# Fitting a minibinder to a Cyclobacteriaceae S30EA protein

A phenylalanine in a loop, next to a set of β-strands, marked the site studied here on the sigma 54 modulation protein/ribosomal protein S30EA from Cyclobacteriaceae. A 77-residue minibinder faced it mainly with helices 1 and 3.

Target sequence: MDPPFAEKTNLPYLRVISIGIFTFNPFFMNYTENYRGVKIDVQTIDLDISQTVQEEIRNCLDKMIKFTPEINALDVYFKLEGKGGATNSIVSMRVGVPGPDVFAEEKGEHWVPLLKAVTDKNIRQLQKAKA

Starting binder: DPDDEEMARLAAIVQATMQRLLEAYQSGERLPKAELRRALRTLRRARAKLKKFGGRSMRGQFQAEGLMDYTRRLLAQ

Structure prediction before any mutation:
Amino acid sequence: MDPPFAEKTNLPYLRVISIGIFTFNPFFMNYTENYRGVKIDVQTIDLDISQTVQEEIRNCLDKMIKFTPEINALDVYFKLEGKGGATNSIVSMRVGVPGPDVFAEEKGEHWVPLLKAVTDKNIRQLQKAKA
Amino acid sequence: DPDDEEMARLAAIVQATMQRLLEAYQSGERLPKAELRRALRTLRRARAKLKKFGGRSMRGQFQAEGLMDYTRRLLAQ
């Protein structure tokens, strides 16, 4: 069933998919969900995220929770950088904790490996903050 | 405290610009190119200043970038 009239209007398109909410406008897409008590907030510029990518974000959070159960927010940002036949994928991730936030960014070719890489960087920062 | 105030000020500039562009989009208004160029300059300057705060201001930086891309597309029409 197609969303029959929301796609033709100026209004942000709202669609509940499984356990999250998508918001669309001409500038960027926003996806939010509450997963294991953590607010996941995803923003993209001019691209959609697949269910596979959404699942990987949850996997990344599961991994980080094992090291730092006090996580209260996860902000993830996706964009493409490049022109003409060259495109670089960029993933940025901020982890919200009671102390100073941690943040990491990676550039590469594919979303899932990039998510794993930024997650590993953030885990190292989270471990240092607790030591 | 001064950094939080500056980040809030820059975020408000980005939000005000976003609101103007969204209103024009929703109403079908075509903004004059001069206004679009001012919006682009405003967004570029705000993003550059926000970058000094690193990850703490990533939301504002990202929003400014999306608005800049949109504004550039309108200018290219």
């Amino acid at each position: 069933m197609d969303p029959p009239f929301a796609e033709k209007t100026n209004l942000p398109y709202l669609r509940v998919i499984s356990i999250g909410i998508f918001t669309f406008n001409p500038f960027f897409m926003n996806y939010t969900e509450n997963y294991r008590g953590v607010k996941i907030d995803v923003q993209t510029i001019d691209l959609d995220i697949s269910q596979t990518v959404q699942e990987e974000i949850r996997n990344c959070l599961d991994k980080m929770i094992k090291f730092t159960p006090e996580i209260n927010a996860l902000d993830v940002y996706f964009k493409l950088e490049g022109k003409g036949g060259a495109t670089n994928s960029i993933v940025s991730m901020r982890v919200g904790v009671p102390g100073p936030d941690v943040f990491a960014e990676e550039k590469g070719e594919h979303w899932v490996p990039l998510l794993k890489a930024v997650t590993d960087k953030n885990i190292r920062q989270l471990q240092k903050a607790k030591a | 405290d001064p950094d939080d105030e500056e980040m809030a000020r820059l975020a408000a500039i980005v939000q005000a610009t976003m609101q103007r562009l969204l209103e024009a989009y929703q109403s079908g208004e075509r903004l004059p190119k001069a206004e679009l160029r001012r919006a682009l300059r405003t967004l570029r300057r705000a993003r550059a200043k926000l970058k000094k705060f690193g990850g703490r201001s990533m939301r504002g930086q990202f929003q400014a970038e999306g608005l800049m891309d949109y504004t550039r597309r309108l200018l290219a029409q």

All structures and binding effects below were computed, so they are plausible estimates rather than measurements. Each variant was made from, and compared with, the best design so far, called the parent sequence.

## 1. Gln63Val

In binder helix 3, Gln63 rested against target Phe28. With valine there, predicted affinity decreased sharply, and the binder could not be placed reliably. Valine branches close to the backbone, which may have suited the helix poorly.

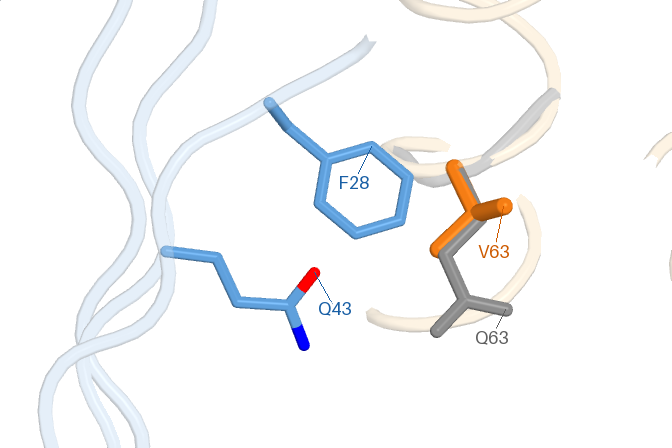
Gln63Val laid onto the parent's pose, with the old side chain gray, the new one orange and target Phe28 and Gln43 blue. Throughout, dashed lines are the polar contacts of just the one model drawn; the text counts only contacts that most of the models share.

## 2. Met58Tyr

Met58, also in helix 3, lay against Tyr77 and Phe103 on the target's strands. Tyrosine brought a large increase in predicted affinity and entered the parent sequence. It kept both contacts and added a hydrogen bond to target Ser92. Its broad, rigid ring probably covered this aromatic patch better than flexible methionine.

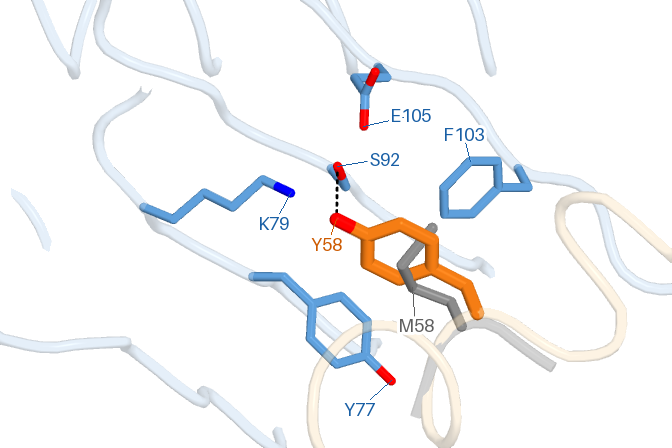
Met58Tyr among target Tyr77, Ser92 and Phe103.

## 3. Tyr58Phe

This edit removed the hydroxyl through which binder Tyr58 bonded to target Ser92. Predicted affinity was essentially unchanged, and tyrosine stayed. Phenylalanine still touched target Tyr77, Ser92 and Phe103, suggesting that the ring, more than the hydrogen bond, explained the gain over methionine.

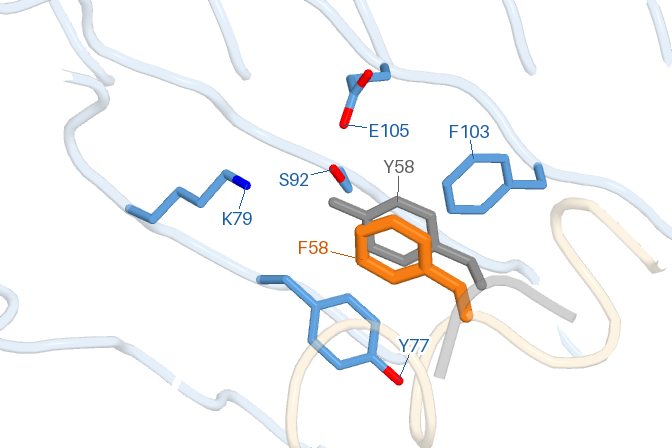
Tyr58Phe beside target Tyr77, Ser92 and Phe103.

## 4. Gly55Leu

Gly55 in binder helix 3 only grazed target Phe103. Leucine decreased predicted affinity, although it made fuller contact with that ring and binder Arg47 no longer lay near the like-charged target Lys79. Both changes looked favorable, so the contacts did not explain the loss.

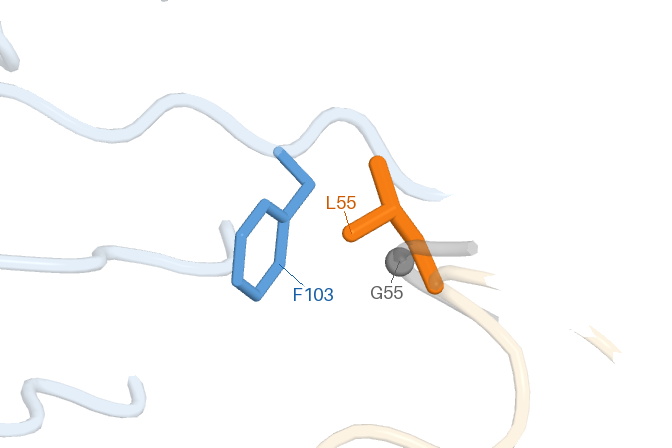
Gly55Leu next to target Phe103.

## 5. Gly66Arg

Another helix 3 glycine, Gly66, made glancing contact with target Phe27, Phe28 and Ile45. Arginine left predicted affinity about level and was not kept. It hydrogen-bonded to target Gln43 and leaned on Ile45, but binder Met18 and Gln63 lost hold of target Phe28, among other shifts. Gains and losses may have cancelled.

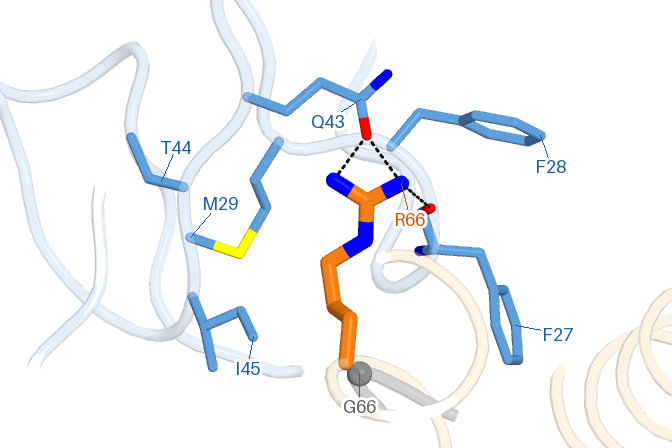
Gly66Arg with target Phe27, Phe28, Gln43 and Ile45.

## 6. Gln63Thr

Threonine replaced binder Gln63, the neighbor of target Phe28. Predicted affinity decreased. Thr63 still reached Phe28, but binder Met18 no longer did. Threonine and valine are both β-branched and shorter than glutamine, so that shape was probably a poor match for this helical position.

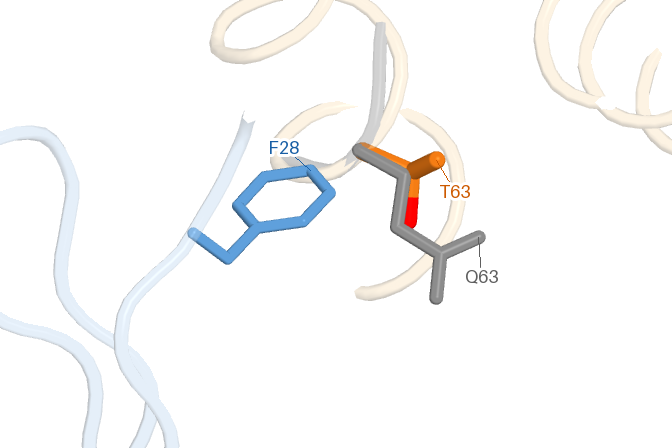
Gln63Thr near target Phe28, with the old binder laid onto the new pose.

## 7. Leu22Ala

From binder helix 1, Leu22 pressed against target Phe27, the loop phenylalanine. Trimming it to alanine decreased predicted affinity. Ala22 had no lasting contact with the target, and binder Arg73 lost a hydrogen bond to the backbone of target Pro26. A methyl group was probably too short to help bury Phe27.

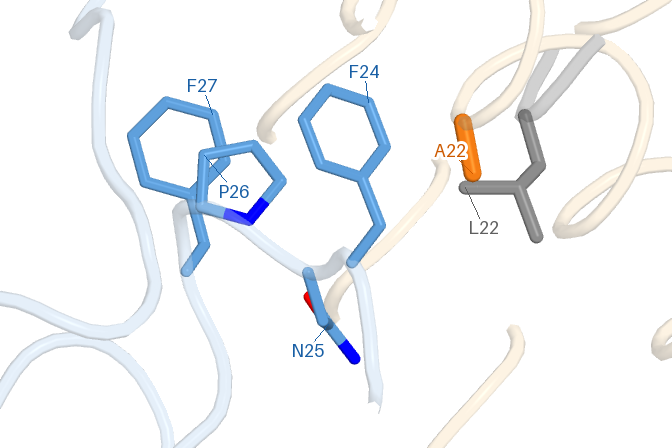
Leu22Ala facing target Asn25, Pro26 and Phe27.

## 8. Arg59Leu

Arg59 in binder helix 3 formed salt bridges with target Asp41 and Asp75 and lay along Tyr77. A large decrease in predicted affinity followed the change to leucine, which merely brushed target Gln43 and Tyr77. The likely cost was leaving both aspartates without their positive partner.

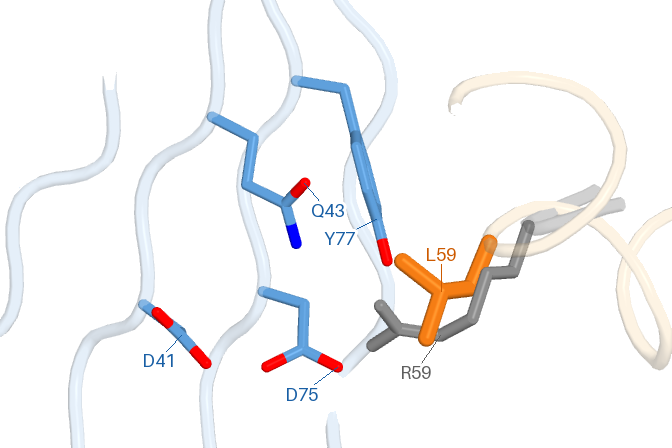
Arg59Leu with target Asp41, Gln43, Asp75 and Tyr77.

## 9. Leu67Ala

Leu67 in binder helix 3 touched both Phe27 and Phe28 of the target. Predicted affinity increased greatly with alanine, which joined Tyr58 in the parent sequence. Ala67 retained only the Phe27 contact, so the contacts alone did not account for the gain. Leucine may have crowded the rings, whereas the small, helix-favoring alanine let the binder settle.

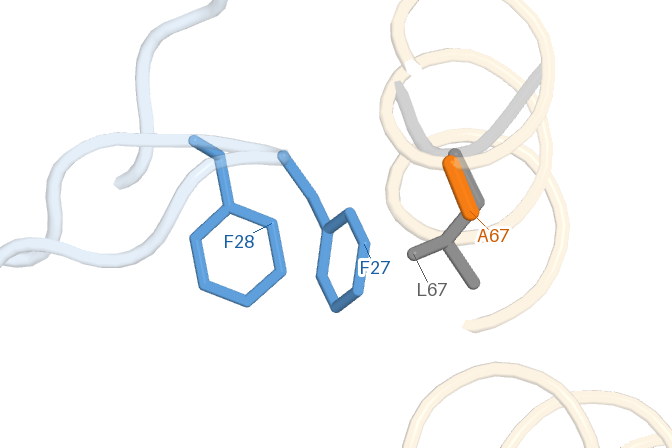
Leu67Ala beside target Phe27 and Phe28.

## 10. Arg59Gln

Polar but neutral glutamine took the place of binder Arg59, which paired with target Asp41 and Asp75. The variant's predicted affinity decreased. Gln59 stayed against target Tyr77, but the salt bridges vanished, as did a hydrogen bond from binder Gln63 to target Gln43. Polarity apparently could not stand in for charge.

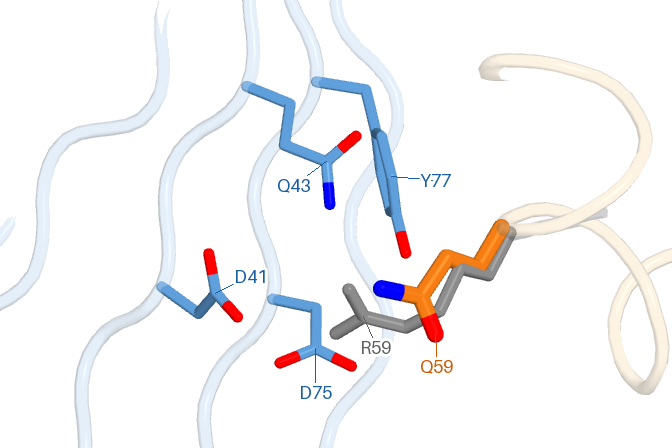
Arg59Gln among target Asp41, Gln43, Asp75 and Tyr77.

## 11. Phe62Lys

Phe62 in binder helix 3 spanned the target's strands, touching Gln43, Thr44, Ile45, Tyr77, Phe78 and Lys79. Lysine caused a steep decrease in predicted affinity, and no dependable binding arrangement emerged. The edit probably removed a central hydrophobic anchor while bringing a positive charge toward target Lys79.

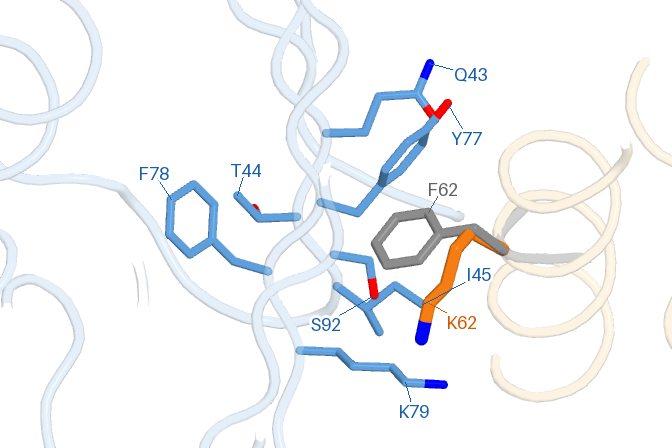
Phe62Lys laid onto the parent's pose, near target Gln43, Ile45, Tyr77 and Lys79.

## 12. Tyr25Gln

Tyr25 in binder helix 1 sat against target Pro26. Predicted affinity hardly moved with glutamine, and the parent sequence kept tyrosine. Gln25 found no consistent partner on the target, which suggested that this ring-to-proline contact contributed little.

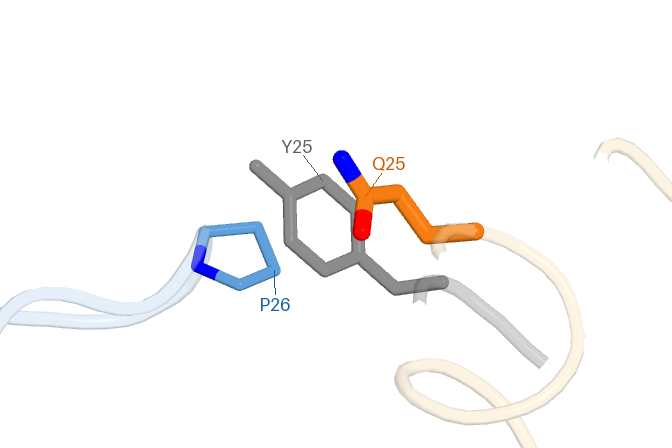
Tyr25Gln next to target Pro26.

## 13. Asp69Arg

Asp69 in binder helix 3 lay near another negative residue, target Asp46. Reversing its charge increased predicted affinity, and the edit was carried forward. Arg69 contacted target Ile45 and hydrogen-bonded to the backbone of Leu80. There were apparent costs: it approached the positive target Lys79, which lost its salt bridge to binder Glu65. The new contacts and relief from acid-to-acid repulsion presumably outweighed them.

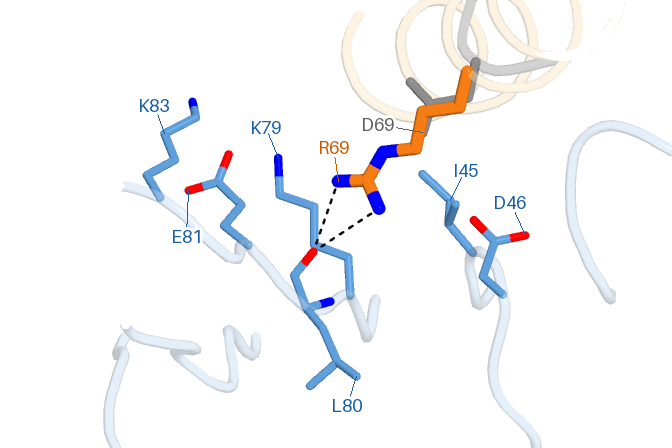
Asp69Arg with target Ile45, Asp46, Lys79 and Leu80.

## 14. Leu22Phe

Binder Leu22, by now touching target Pro26 and Phe27, was enlarged to phenylalanine. Predicted affinity held roughly steady, so leucine remained. The ring kept both contacts and also reached target Asn25. Together with the alanine result, this implied that the position needed enough hydrophobic bulk to reach the loop, with little reward for more.

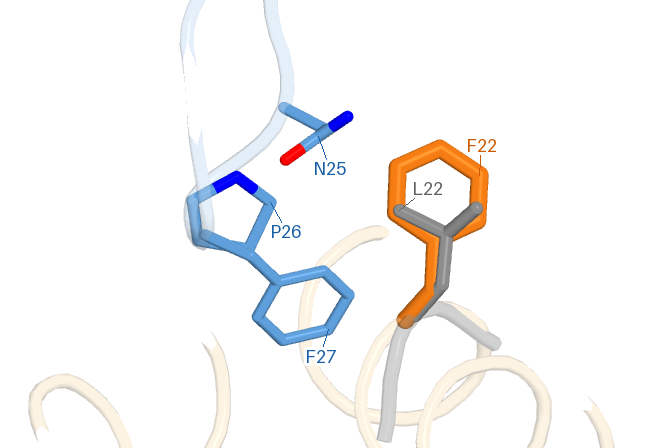
Leu22Phe facing target Asn25, Pro26 and Phe27.

## 15. Tyr70Met

Tyr70 in binder helix 3 covered target Pro26 and Phe27. Exchanging it for methionine decreased predicted affinity. Met70 held only Phe27. Although contacts formed elsewhere, binder Met18 and Leu21 parted from target Phe27, and binder Leu22 from Pro26. The tyrosine ring may have helped seat the loop against helix 1.

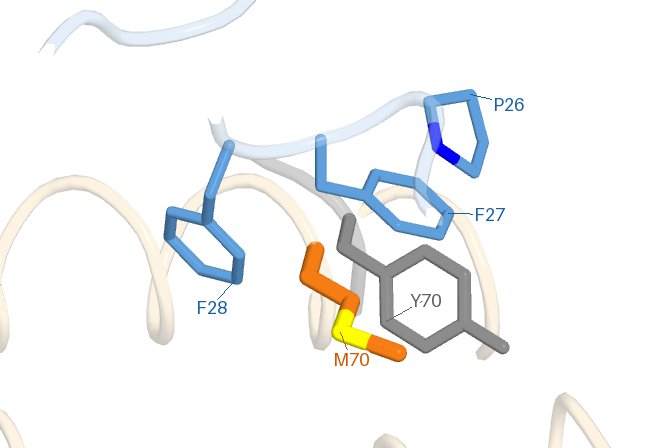
Tyr70Met beside target Pro26, Phe27 and Phe28.

## 16. Arg59Tyr

Tyrosine replaced binder Arg59, the salt-bridge partner of target Asp41 and Asp75. The result was a decrease in predicted affinity. Tyr59 rested on target Gln43 but, like leucine and glutamine, offered the aspartates no charge, the likeliest reason all three fell short.

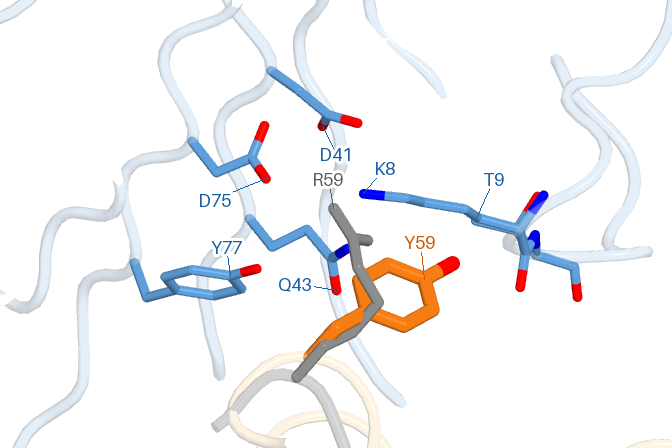
Arg59Tyr near target Asp41, Gln43, Asp75 and Tyr77.

## The final design

The best design overall was variant 13, which carried Met58Tyr + Leu67Ala + Asp69Arg. Its predicted affinity was far above that of the starting binder, and its interface was modelled with confidence.

Final binder: DPDDEEMARLAAIVQATMQRLLEAYQSGERLPKAELRRALRTLRRARAKLKKFGGRSYRGQFQAEGAMRYTRRLLAQ

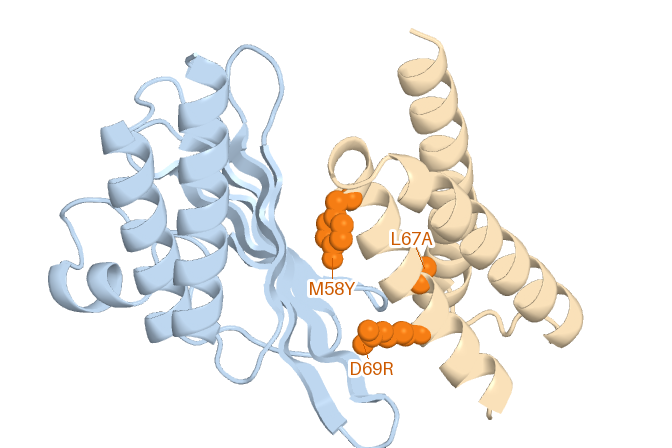
The whole final complex, with the target pale blue, the binder pale orange and side chains that differ from the start as orange spheres.

## What this target wanted from a binder

Against the target's strands, the predictions favored two aromatic rings from the binder: Phe62 across the middle, and tyrosine or phenylalanine at position 58 beside target Tyr77 and Phe103. They also favored arginine at binder position 59, paired with target Asp41 and Asp75, and at 69, reaching target Ile45 and the Leu80 backbone.

Around target Phe27, modelled binding seemed to depend on matching side-chain size to space. The preferred binder residues were leucine or phenylalanine at 22, tyrosine at 70 and a small alanine at 67, with glutamine at 63 next to target Phe28.

The predictions argued against neutral residues at binder position 59, lysine at 62, β-branched residues at 63, leucine at 55 or 67, aspartate at 69, alanine at 22 and methionine at 70. Added contact was an unreliable guide by itself, since larger side chains at 22, 55 and 66 each touched more of the target or touched it more firmly without increasing predicted affinity.